The binder covers a face of the target where a helical surface, studded with aromatic rings and basic side chains, meets the edge of a β-sheet. The target is the ribonuclease P protein component from a Bacillota bacterium, or one domain of it; this protein assists the RNA that trims precursor tRNAs. The binder is a minibinder of 90 residues.

Target sequence: MKGYETLKKNWEFKETFSKGRSFFNKYFVLYVRPLSTKKGQLKVAFCVGKKLGCAVRRNKIKRQMRHAFLSFENQVKREVAVIVIARGKVEEIDFSLICASLRDLCVKAKLINA
Starting binder sequence: QSIYERAAREIAKDPDLFRVFERNADQRLSEENRRRIREALSSDDRVSALVGLLNEFEASADGDEGLSGFLEPLLPPVAFANGDLDIDFD

The predicted pose of the binder on its target:
């Protein structure tokens, strides 16, 4: 059972990119924007560039990102919108490293207390 | 045409992407490099000026995370604007 809402609307993406802060590591980029409209709210989107691979491969990466995030999402700071984008090198690593790398980036972004 | 030159042209044409560029510059670039950006943006040909500046950043082979890292976070917003970002709605 997920404890976040999916970020879906075009304007929400535009606002998060233009008003948020960006963080990145070898495998992922994050954009993080504060939310002030609803207590305890967390909005998340998982994204893959279309040039990374075919639809099957991209869908697998998106599922891995979602499942990785779910494994630690209860530790994630609330009242934020987060866009998670996979970089091309993500295809070189397994699920365990995807989880560790994404969590690490969330710590760097101060979404998780170290 | 490099991926960064293509991104620069898209950023120069789209006010929303330009705001993303400014936000990332404020977050990551030194005061000197932010000044260089302001000077480039006062140009009559903002596309050419911006392309030139980004090429200079890319050509900096000894990339500090500040300069070389500046270009990397710009690629996803450009991809989004071009319909090239595959989003998980599940």
């Amino acid at each position: 059972m997920k404890g976040y809402e999916t970020l879906k609307k075009n304007w929400e993406f535009k606002e998060t990119f233009s008003k948020g802060r960006s963080f990145f590591n070898k495998y992922f980029v994050l954009y993080v924007r504060p939310l002030s409209t609803k207590k305890g709210q967390l909005k998340v989107a998982f994204c893959v560039g279309k040039k990374l691979g075919c639809a099957v491969r991209r869908n697998k990466i998106k599922r891995q990102m979602r499942h990785a995030f779910l494994s630690f999402e209860n530790q994630v700071k609330r009242e934020v919108a987060v866009i998670v984008i996979a970089r091309g090198k993500v295809e070189e690593i397994d699920f365990s490293l995807i989880c560790a790398s994404l969590r690490d980036l969330c710590v760097k972004a101060k979404l998780i207390n170290a | 045409q490099s991926i960064y030159e293509r991104a620069a042209r898209e950023i120069a044409k789209d006010p929303d992407l330009f705001r993303v560029f400014e936000r990332n510059a404020d977050q990551r670039l030194s005061e000197e490099n932010r000044r260089r950006i302001r000077e480039a943006l006062s140009s009559d040909d903002r596309v050419s000026a911006l392309v030139g500046l980004l090429n200079e950043f890319e050509a900096s082979a000894d990339g500090d995370e500040g300069l070389s890292g500046f270009l990397e976070p710009l690629l996803p917003p450009v991809a989004f604007a071009n319909g090239d970002l595959d989003i998980d709605f599940d």

On the target, F13, K14 and F17 lie in one helical stretch, K50, R58, K62 and R66 in another, and S22, F24, Y31, F46 and V48 in strands. The starting binder reaches them with its helix 2 (D16 to R28), its helix 5 (E72 to F80) and a tail (G83 to D90) that includes a short strand. Each trial edits the baseline, the best design so far. Every structure here is computed, and every effect on binding comes from a prediction model, not from a laboratory measurement.

Trial 1. What does R19W/L74I do to the starting design? Binder R19, on helix 2, only grazes target S18. Binder L74, on helix 5, has a similarly light touch on target Y31.

Result: The edit is computed to be unfavorable, and the baseline stays as it was. W19 finds no steady partner on the target, and I74 touches Y31 as lightly as leucine did. Binder R28 and P73 both lose their contact with target F24. These small changes do not clearly explain the drop.

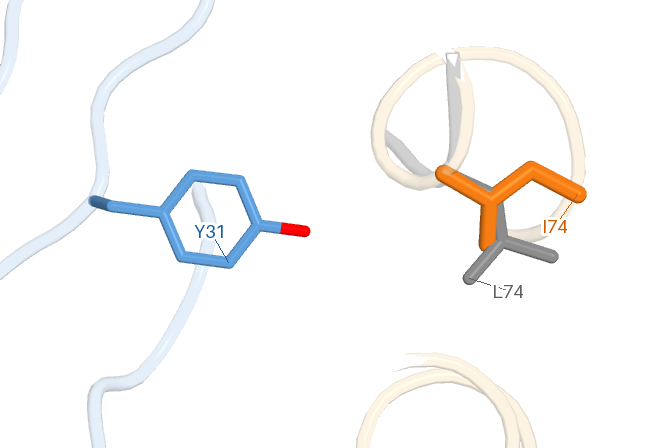
L74I beside target Y31, with the old side chain in gray, the new one in orange and the target in blue. In every panel, a dashed line is a polar contact in that particular model; the text counts only contacts that most of the models share.

Trial 2. Can helix 5 take P77A/F80Y? Binder P77 rests against target F17 and Y31, while binder F80 sits among N10, F13 and F17.

Result: The edit is predicted to be harmless, with no real change in ranking, so the baseline is kept. A77 still meets F17 but no longer Y31. Y80 holds all three of phenylalanine's contacts and adds an H-bond to N10. A likely reason is that tyrosine keeps the aromatic ring this pocket already accepts.

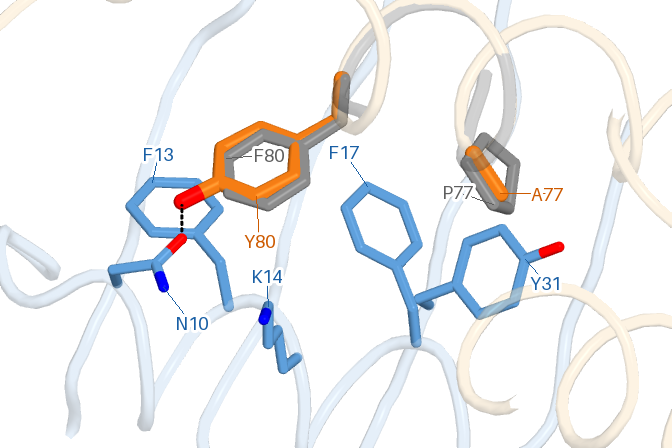
F80Y and P77A near target N10, F13, K14, F17 and Y31.

Trial 3. The same two positions as in trial 1 now become R19L/L74N. In the baseline, R19 grazes target S18 and L74 grazes Y31. How does this pair fare?

Result: It is predicted to be strongly harmful, and the baseline does not move. L19 has no steady contact, and N74 still only grazes Y31. Elsewhere the binder loses D16's salt bridge with K14, R23's H-bond to the backbone of K19 and N24's H-bond to Y31. Polar asparagine may suit position 74 poorly, but the two edits cannot be separated.

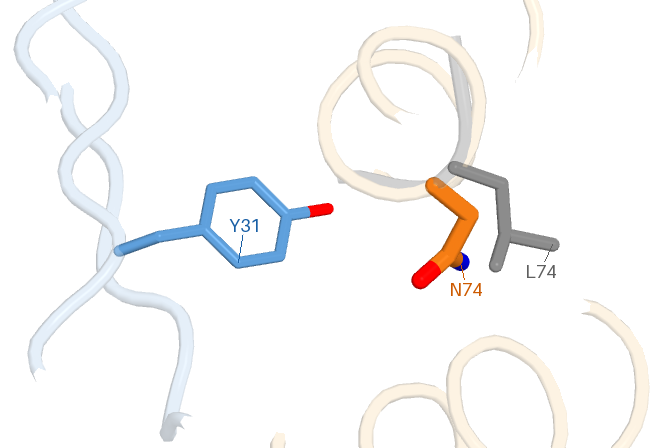
L74N beside target Y31.

Trial 4. Next comes D16W/I87V. Binder D16, at the start of helix 2, forms a salt bridge with target K14. Binder I87, in the tail strand, lies against F13 and C47. What follows from the swap?

Result: The edit is computed to be favorable, and D16W/I87V becomes part of the new baseline. W16 gives up the charge pair but covers K14, F17 and S18, and its side chain H-bonds to the backbone of K14. V87 keeps both of isoleucine's contacts. The broad tryptophan ring probably gains from lying near F17, though no trial tests either edit alone.

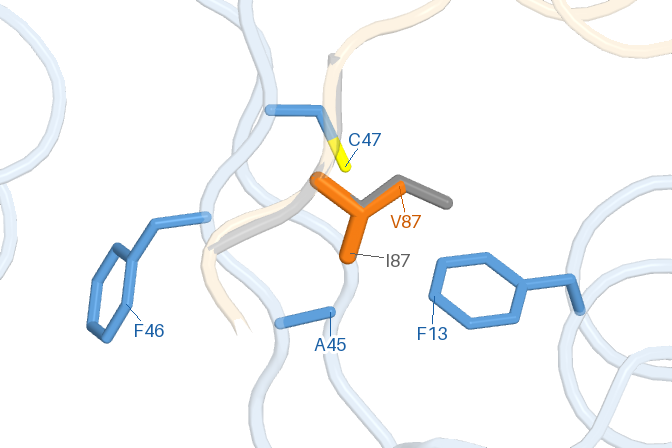
I87V near target F13, A45, F46 and C47.

Trial 5. What if two contacts turn basic, as E72R/L85K? Binder E72 lies against target F24 and R87 and forms a salt bridge with R87. Binder L85 lies against C47.

Result: The pair is computed to be unfavorable, and the baseline stands. R72 still meets F24 but now sits near R87 with the same charge. K85 leaves C47 and merely grazes K50, while the backbone H-bonds from G83 and D84 to K50 disappear. Like charges on both sides are the likely problem.

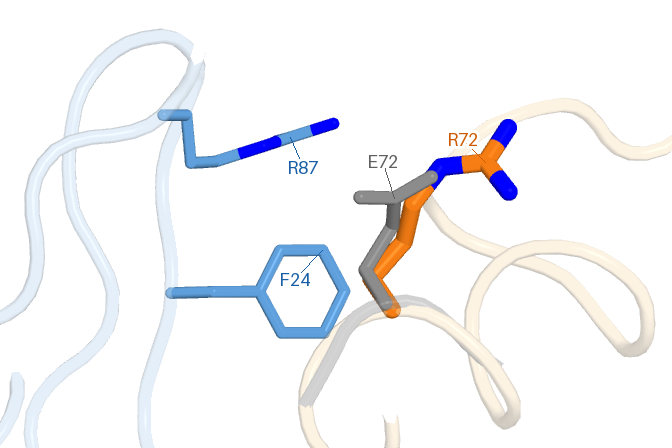
E72R near target F24 and R87.

Trial 6. How does the baseline respond to V20I/F80D? Binder V20 lies against target F17 and S18. Binder F80 lies against F13, K14 and F17.

Result: The edit is predicted to be strongly harmful, and the baseline remains. The model no longer places the binder with confidence, so no new contacts can be read for I20 or D80. The likelier culprit is F80D, which puts a charged side chain where a ring met two target phenylalanines, but V20I is not cleared.

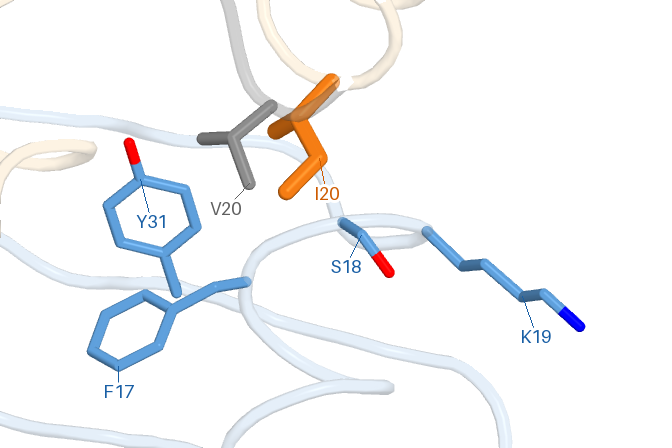
V20I laid onto the earlier design's pose, near target F17, S18, K19 and Y31.

Trial 7. Would Q27N/D84W be an improvement? Binder Q27 lies against target R21, and its side chain H-bonds to the backbone of S22. Binder D84 pairs backbone to backbone with K50.

Result: This edit is computed to be unfavorable, and the baseline is unchanged. N27 only grazes G20 and R21, while W84 keeps the backbone pairing with K50. Binder D64 also loses F24, and E65 loses a salt bridge with K108. Asparagine is shorter than glutamine, which may be why the H-bond to S22 is lost.

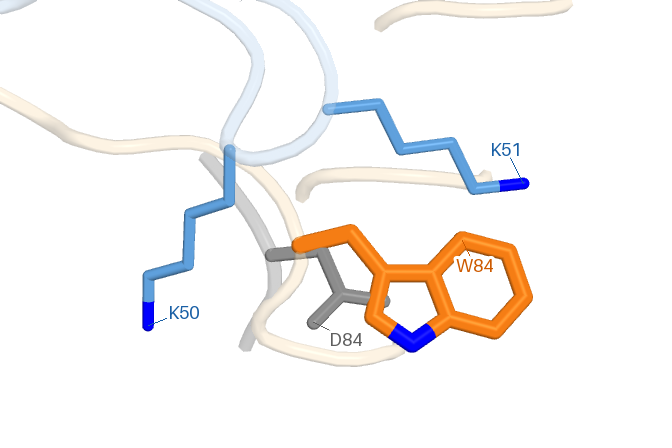
D84W near target K50 and K51.

Trial 8. Consider P76V/D86Y. Binder P76 rests on target V29 and I85. Binder D86 pairs with the backbone of V48 through its own backbone, while its side chain forms salt bridges with R58 and K62. Is the pair tolerated?

Result: No; it is predicted to be strongly harmful, and the baseline holds. V76 shifts to F17, Y31 and I85. Y86 keeps the backbone pairing, still lies against R58 and K62, and adds an H-bond to N59, but it has no charge to offer the two basic residues. That loss is a plausible reason, with P76V's share unknown.

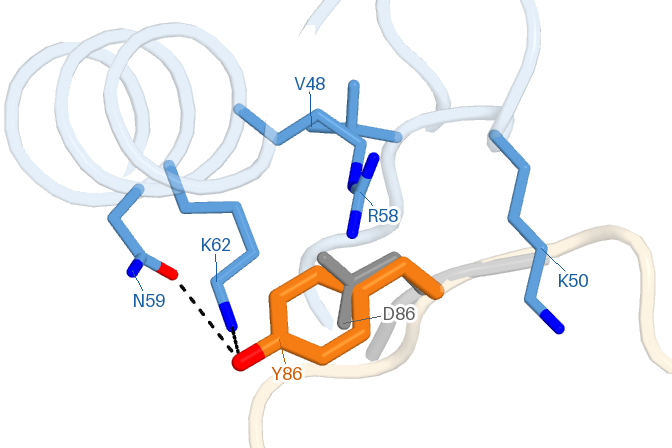
D86Y near target V48, K50, R58, N59 and K62.

Trial 9. Do the tail's acids matter at two other places, as tested by D84Q/D90Y? Binder D84 pairs backbone to backbone with target K50. Binder D90 H-bonds to K2 through its backbone and forms a salt bridge with R66.

Result: The change is predicted to be harmless, leaving the ranking about level and the baseline in place. Q84 keeps its backbone pairing. Y90 keeps the backbone H-bond to K2 but loses R66. Binder D88 still forms a salt bridge with R66, which may soften the loss.

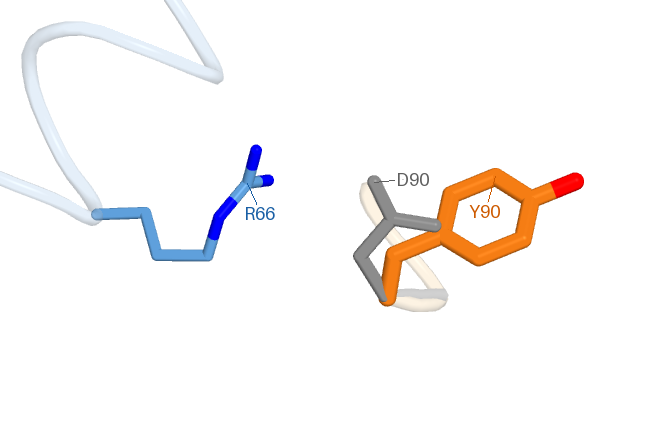
D90Y near target R66.

Trial 10. What happens with P73Y/D86F? Binder P73 rests against target F24 and H-bonds to Y31 through its backbone. Binder D86 has the backbone pairing with V48 and the salt bridges with R58 and K62.

Result: The edit is computed to be unfavorable, so the baseline carries on. Y73 gains ground, meeting S22, F23, F24 and V29 and keeping the backbone H-bond to Y31. F86 keeps its backbone pairing and lies against K50 and R58, without salt bridges. Added contact at 73 does not rescue the pair, and the missing charge at 86 is a reasonable suspect.

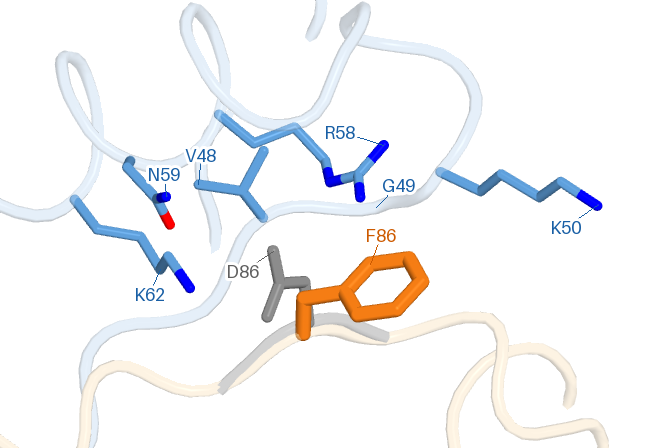
D86F near target V48, G49, K50, R58, N59 and K62.

Trial 11. Can the baseline absorb R28A/F80Y? Binder R28 lies against target S22 and F24, and its side chain H-bonds to S22, including its backbone. Binder F80 lies against F13, K14 and F17.

Result: The edit is predicted to be harmless, and the baseline is retained. A28 has no steady contact, so the arginine's H-bonds vanish. Y80 again holds F13 and F17 and gains an H-bond to N10. The contacts do not show why losing R28 costs so little; a small benefit from Y80 could be hiding a small cost.

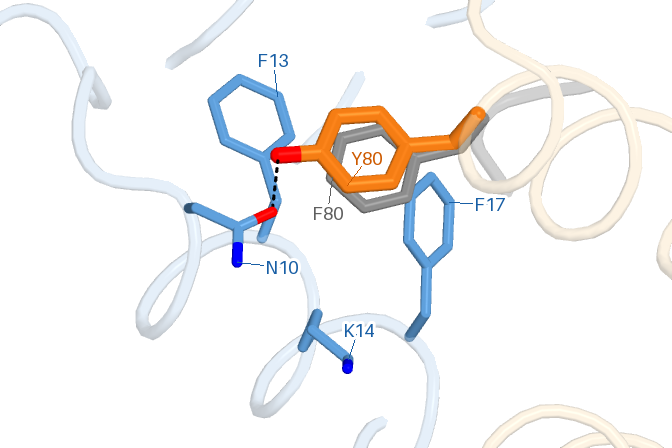
F80Y near target N10, F13, K14 and F17.

Trial 12. How does R23L/D86Q compare with the baseline? Binder R23 lies along target K19, and its side chain H-bonds to the backbone of K19 and G20. Binder D86 pairs with V48's backbone and forms salt bridges with R58 and K62.

Result: It is computed to be unfavorable, and the baseline stays. L23 rests on S18 and cannot H-bond through its side chain. Q86 keeps the backbone pairing and H-bonds to R58 and N59, but is uncharged. Both edits remove a polar or charged link, so either could contribute.

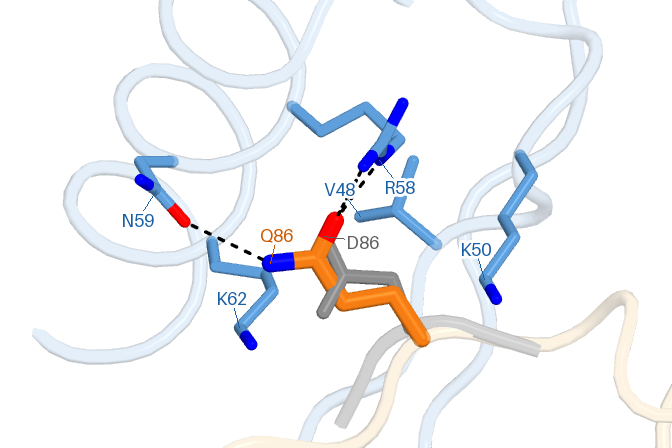
D86Q near target V48, K50, R58, N59 and K62.

Trial 13. And R28M/D90P? Binder R28 lies against target S22 and F24 and H-bonds to S22. Binder D90 has its backbone H-bond to K2 and its salt bridge with R66.

Result: The pair is predicted to be harmful, and the baseline is kept. M28 still meets F24 but has no H-bonds, and P90 has no steady contact at all. R28A and D90Y each appeared in a harmless pair, so losing those side-chain links is a weak explanation. The backbone H-bond to K2, which Y90 kept and P90 lacks, may matter more.

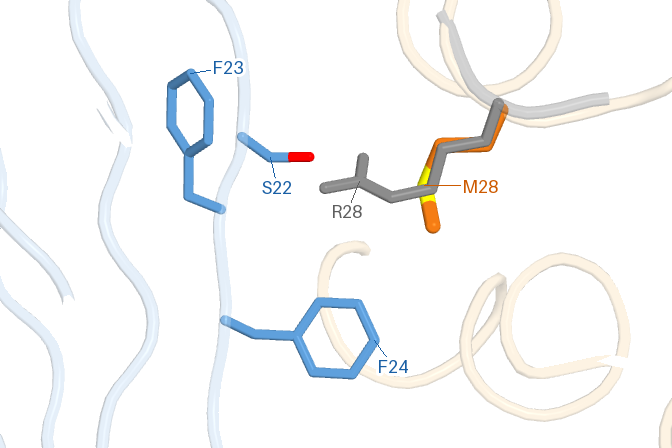
R28M near target S22, F23 and F24.

Trial 14. What becomes of the baseline with N24L/P77A? Binder N24, on helix 2, H-bonds to target S22 and Y31. Binder P77 lies against F17 and Y31.

Result: The edit is computed to be favorable, and both changes join the baseline. L24 only grazes S22 and Y31, and A77 keeps F17 alone. Binder P73 now meets S22 and Y31, and S68 meets F24, but Q27 loses its contacts with R21 and S22. The listed contacts do not settle why the trade pays. P77A sat in a harmless pair earlier, which hints at N24L without proving it.

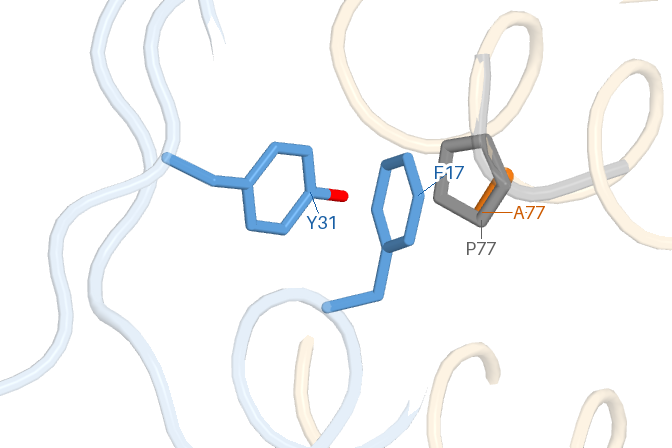
P77A near target F17 and Y31.

Trial 15. Is there room for S68E/F80Y? Binder S68, on helix 5, lies against target F24, and binder F80 lies against F13, K14 and F17.

Result: The edit is predicted to be harmless, neither a gain nor a loss, and the baseline remains. E68 keeps F24. Y80 once more meets N10, F13 and F17, with an H-bond to N10. Retaining the aromatic ring probably explains the tolerance at 80.

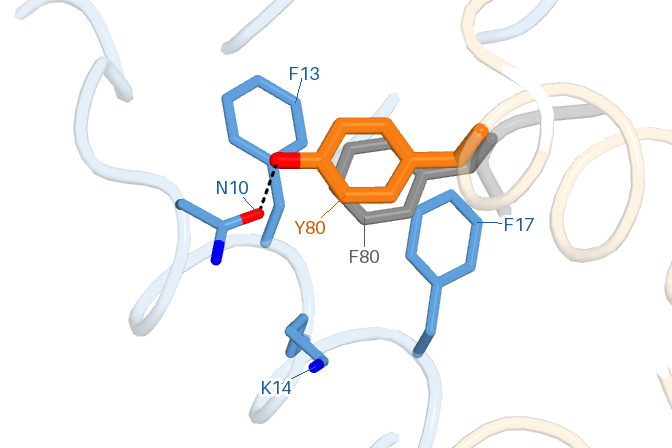
F80Y near target N10, F13, K14 and F17.

Trial 16. Can two prolines go in, as E72P/G83P? Binder E72 lies against target F24 and R87 and forms a salt bridge with R87. Binder G83 H-bonds to K50 through its backbone.

Result: They are computed to be unfavorable, and the baseline stands. P72 still touches F24 and R87 but has no charge for the arginine. P83 keeps the backbone H-bond. The lost salt bridge is the simplest explanation, though G83P was not tested separately.

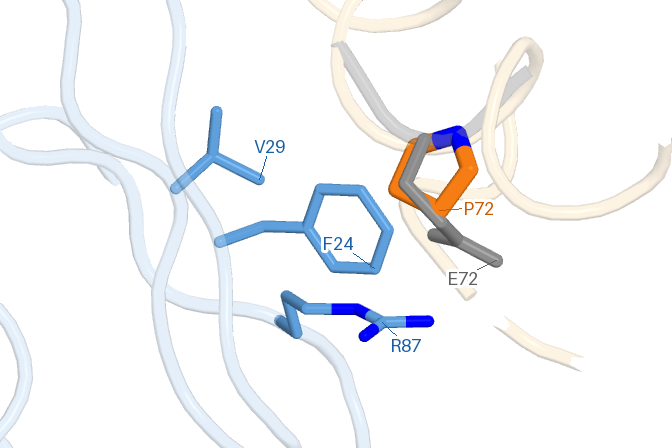
E72P near target F24, V29 and R87.

Trial 17. Does more bulk help, as P76W/D86W? Binder P76 lies against target V29 and I85. Binder D86 has its backbone pairing with V48 and its salt bridges with R58 and K62.

Result: The edit is predicted to be harmful, and the baseline does not change. W76 keeps V29 and I85 and adds G49. W86 keeps the backbone pairing and lies against K50 and R58, but both salt bridges are gone. As with the other replacements at 86, the lost negative charge is the likely cost.

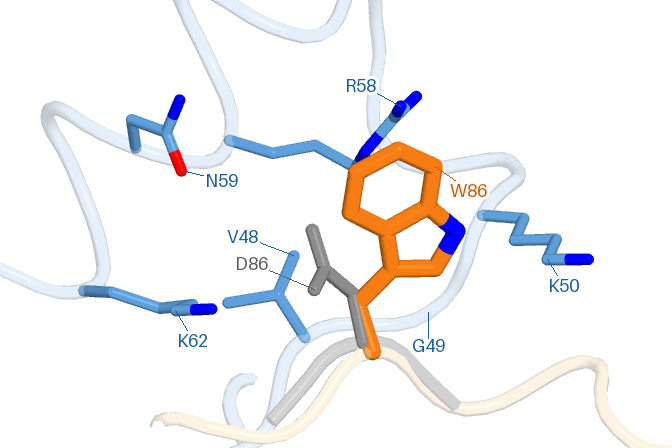
D86W near target V48, G49, K50, R58, N59 and K62.

Trial 18. What does L24M/D88E do? Binder L24 grazes target S22 and Y31. Binder D88 pairs backbone to backbone with F46, lies against F46 and K62, and forms a salt bridge with R66.

Result: The edit is computed to be unfavorable, and the baseline is kept. M24 grazes S22 alone. E88 only grazes T6, F46 and K62, losing both the backbone pairing and the salt bridge. Glutamate has the same charge but is longer, so size may be what fits badly here.

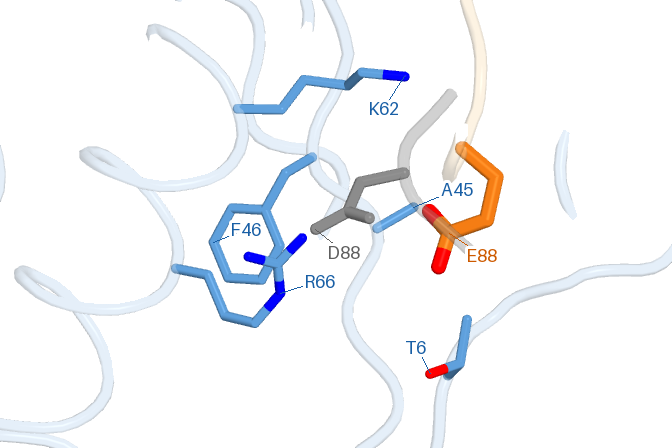
D88E near target T6, A45, F46, K62 and R66.

The best design overall is therefore the baseline from trial 14, which carries D16W, I87V, N24L and P77A. It is predicted to rank better than the starting design, with a confidently modelled interface.

Final binder sequence: QSIYERAAREIAKDPWLFRVFERLADQRLSEENRRRIREALSSDDRVSALVGLLNEFEASADGDEGLSGFLEPLLPAVAFANGDLDVDFD

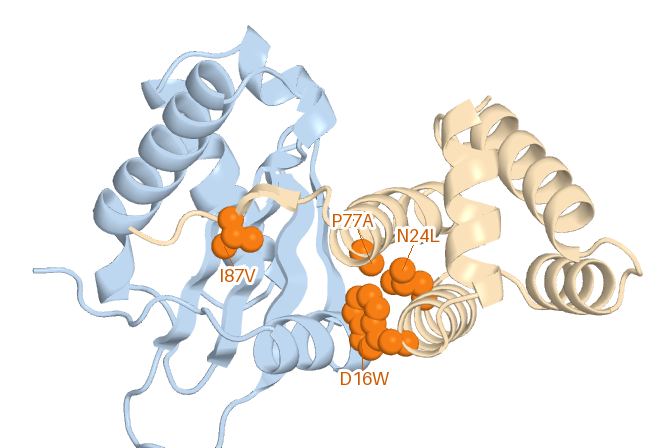
The whole final complex, with the target in pale blue, the binder in pale orange and the side chains that differ from the start as orange spheres.

What does this target want from a binder? The predictions favor three zones working together. Against the target's F13 and F17, they favor an aromatic ring at binder position 80: phenylalanine and tyrosine both pass, whereas aspartate appears in a pair that loses the modelled pose. W16 and V87 extend this zone, but they arrived together, so their credit is shared.

Against the target's basic R58, K62 and R66, the predictions favor short acids in the tail. D86 is the clearest case: tyrosine, phenylalanine, glutamine and tryptophan all appear in losing pairs, even though each keeps the backbone pairing with V48. Every one had a companion edit, so the evidence is consistent rather than isolated. D88 seems to need aspartate's length as well as its charge, on the strength of one paired trial. Position 90 is more forgiving, accepting tyrosine in a harmless pair, but proline appears in a losing one.

At the strand edge, E72 suits the target's R87, and both arginine and proline there belong to losing pairs. R23 and Q27 reach the target's backbone near K19 to S22, and their tested replacements also sit in losing pairs. R28 looks less essential, since alanine is tolerated alongside F80Y. Leucine at 24 belongs to a favorable pair despite losing two H-bonds, a reminder that counting contacts does not predict every outcome.

What the predictions advise against is basic side chains facing the target's own lysines and arginines, a charge among its phenylalanines, and giving up D86's salt bridges for extra bulk.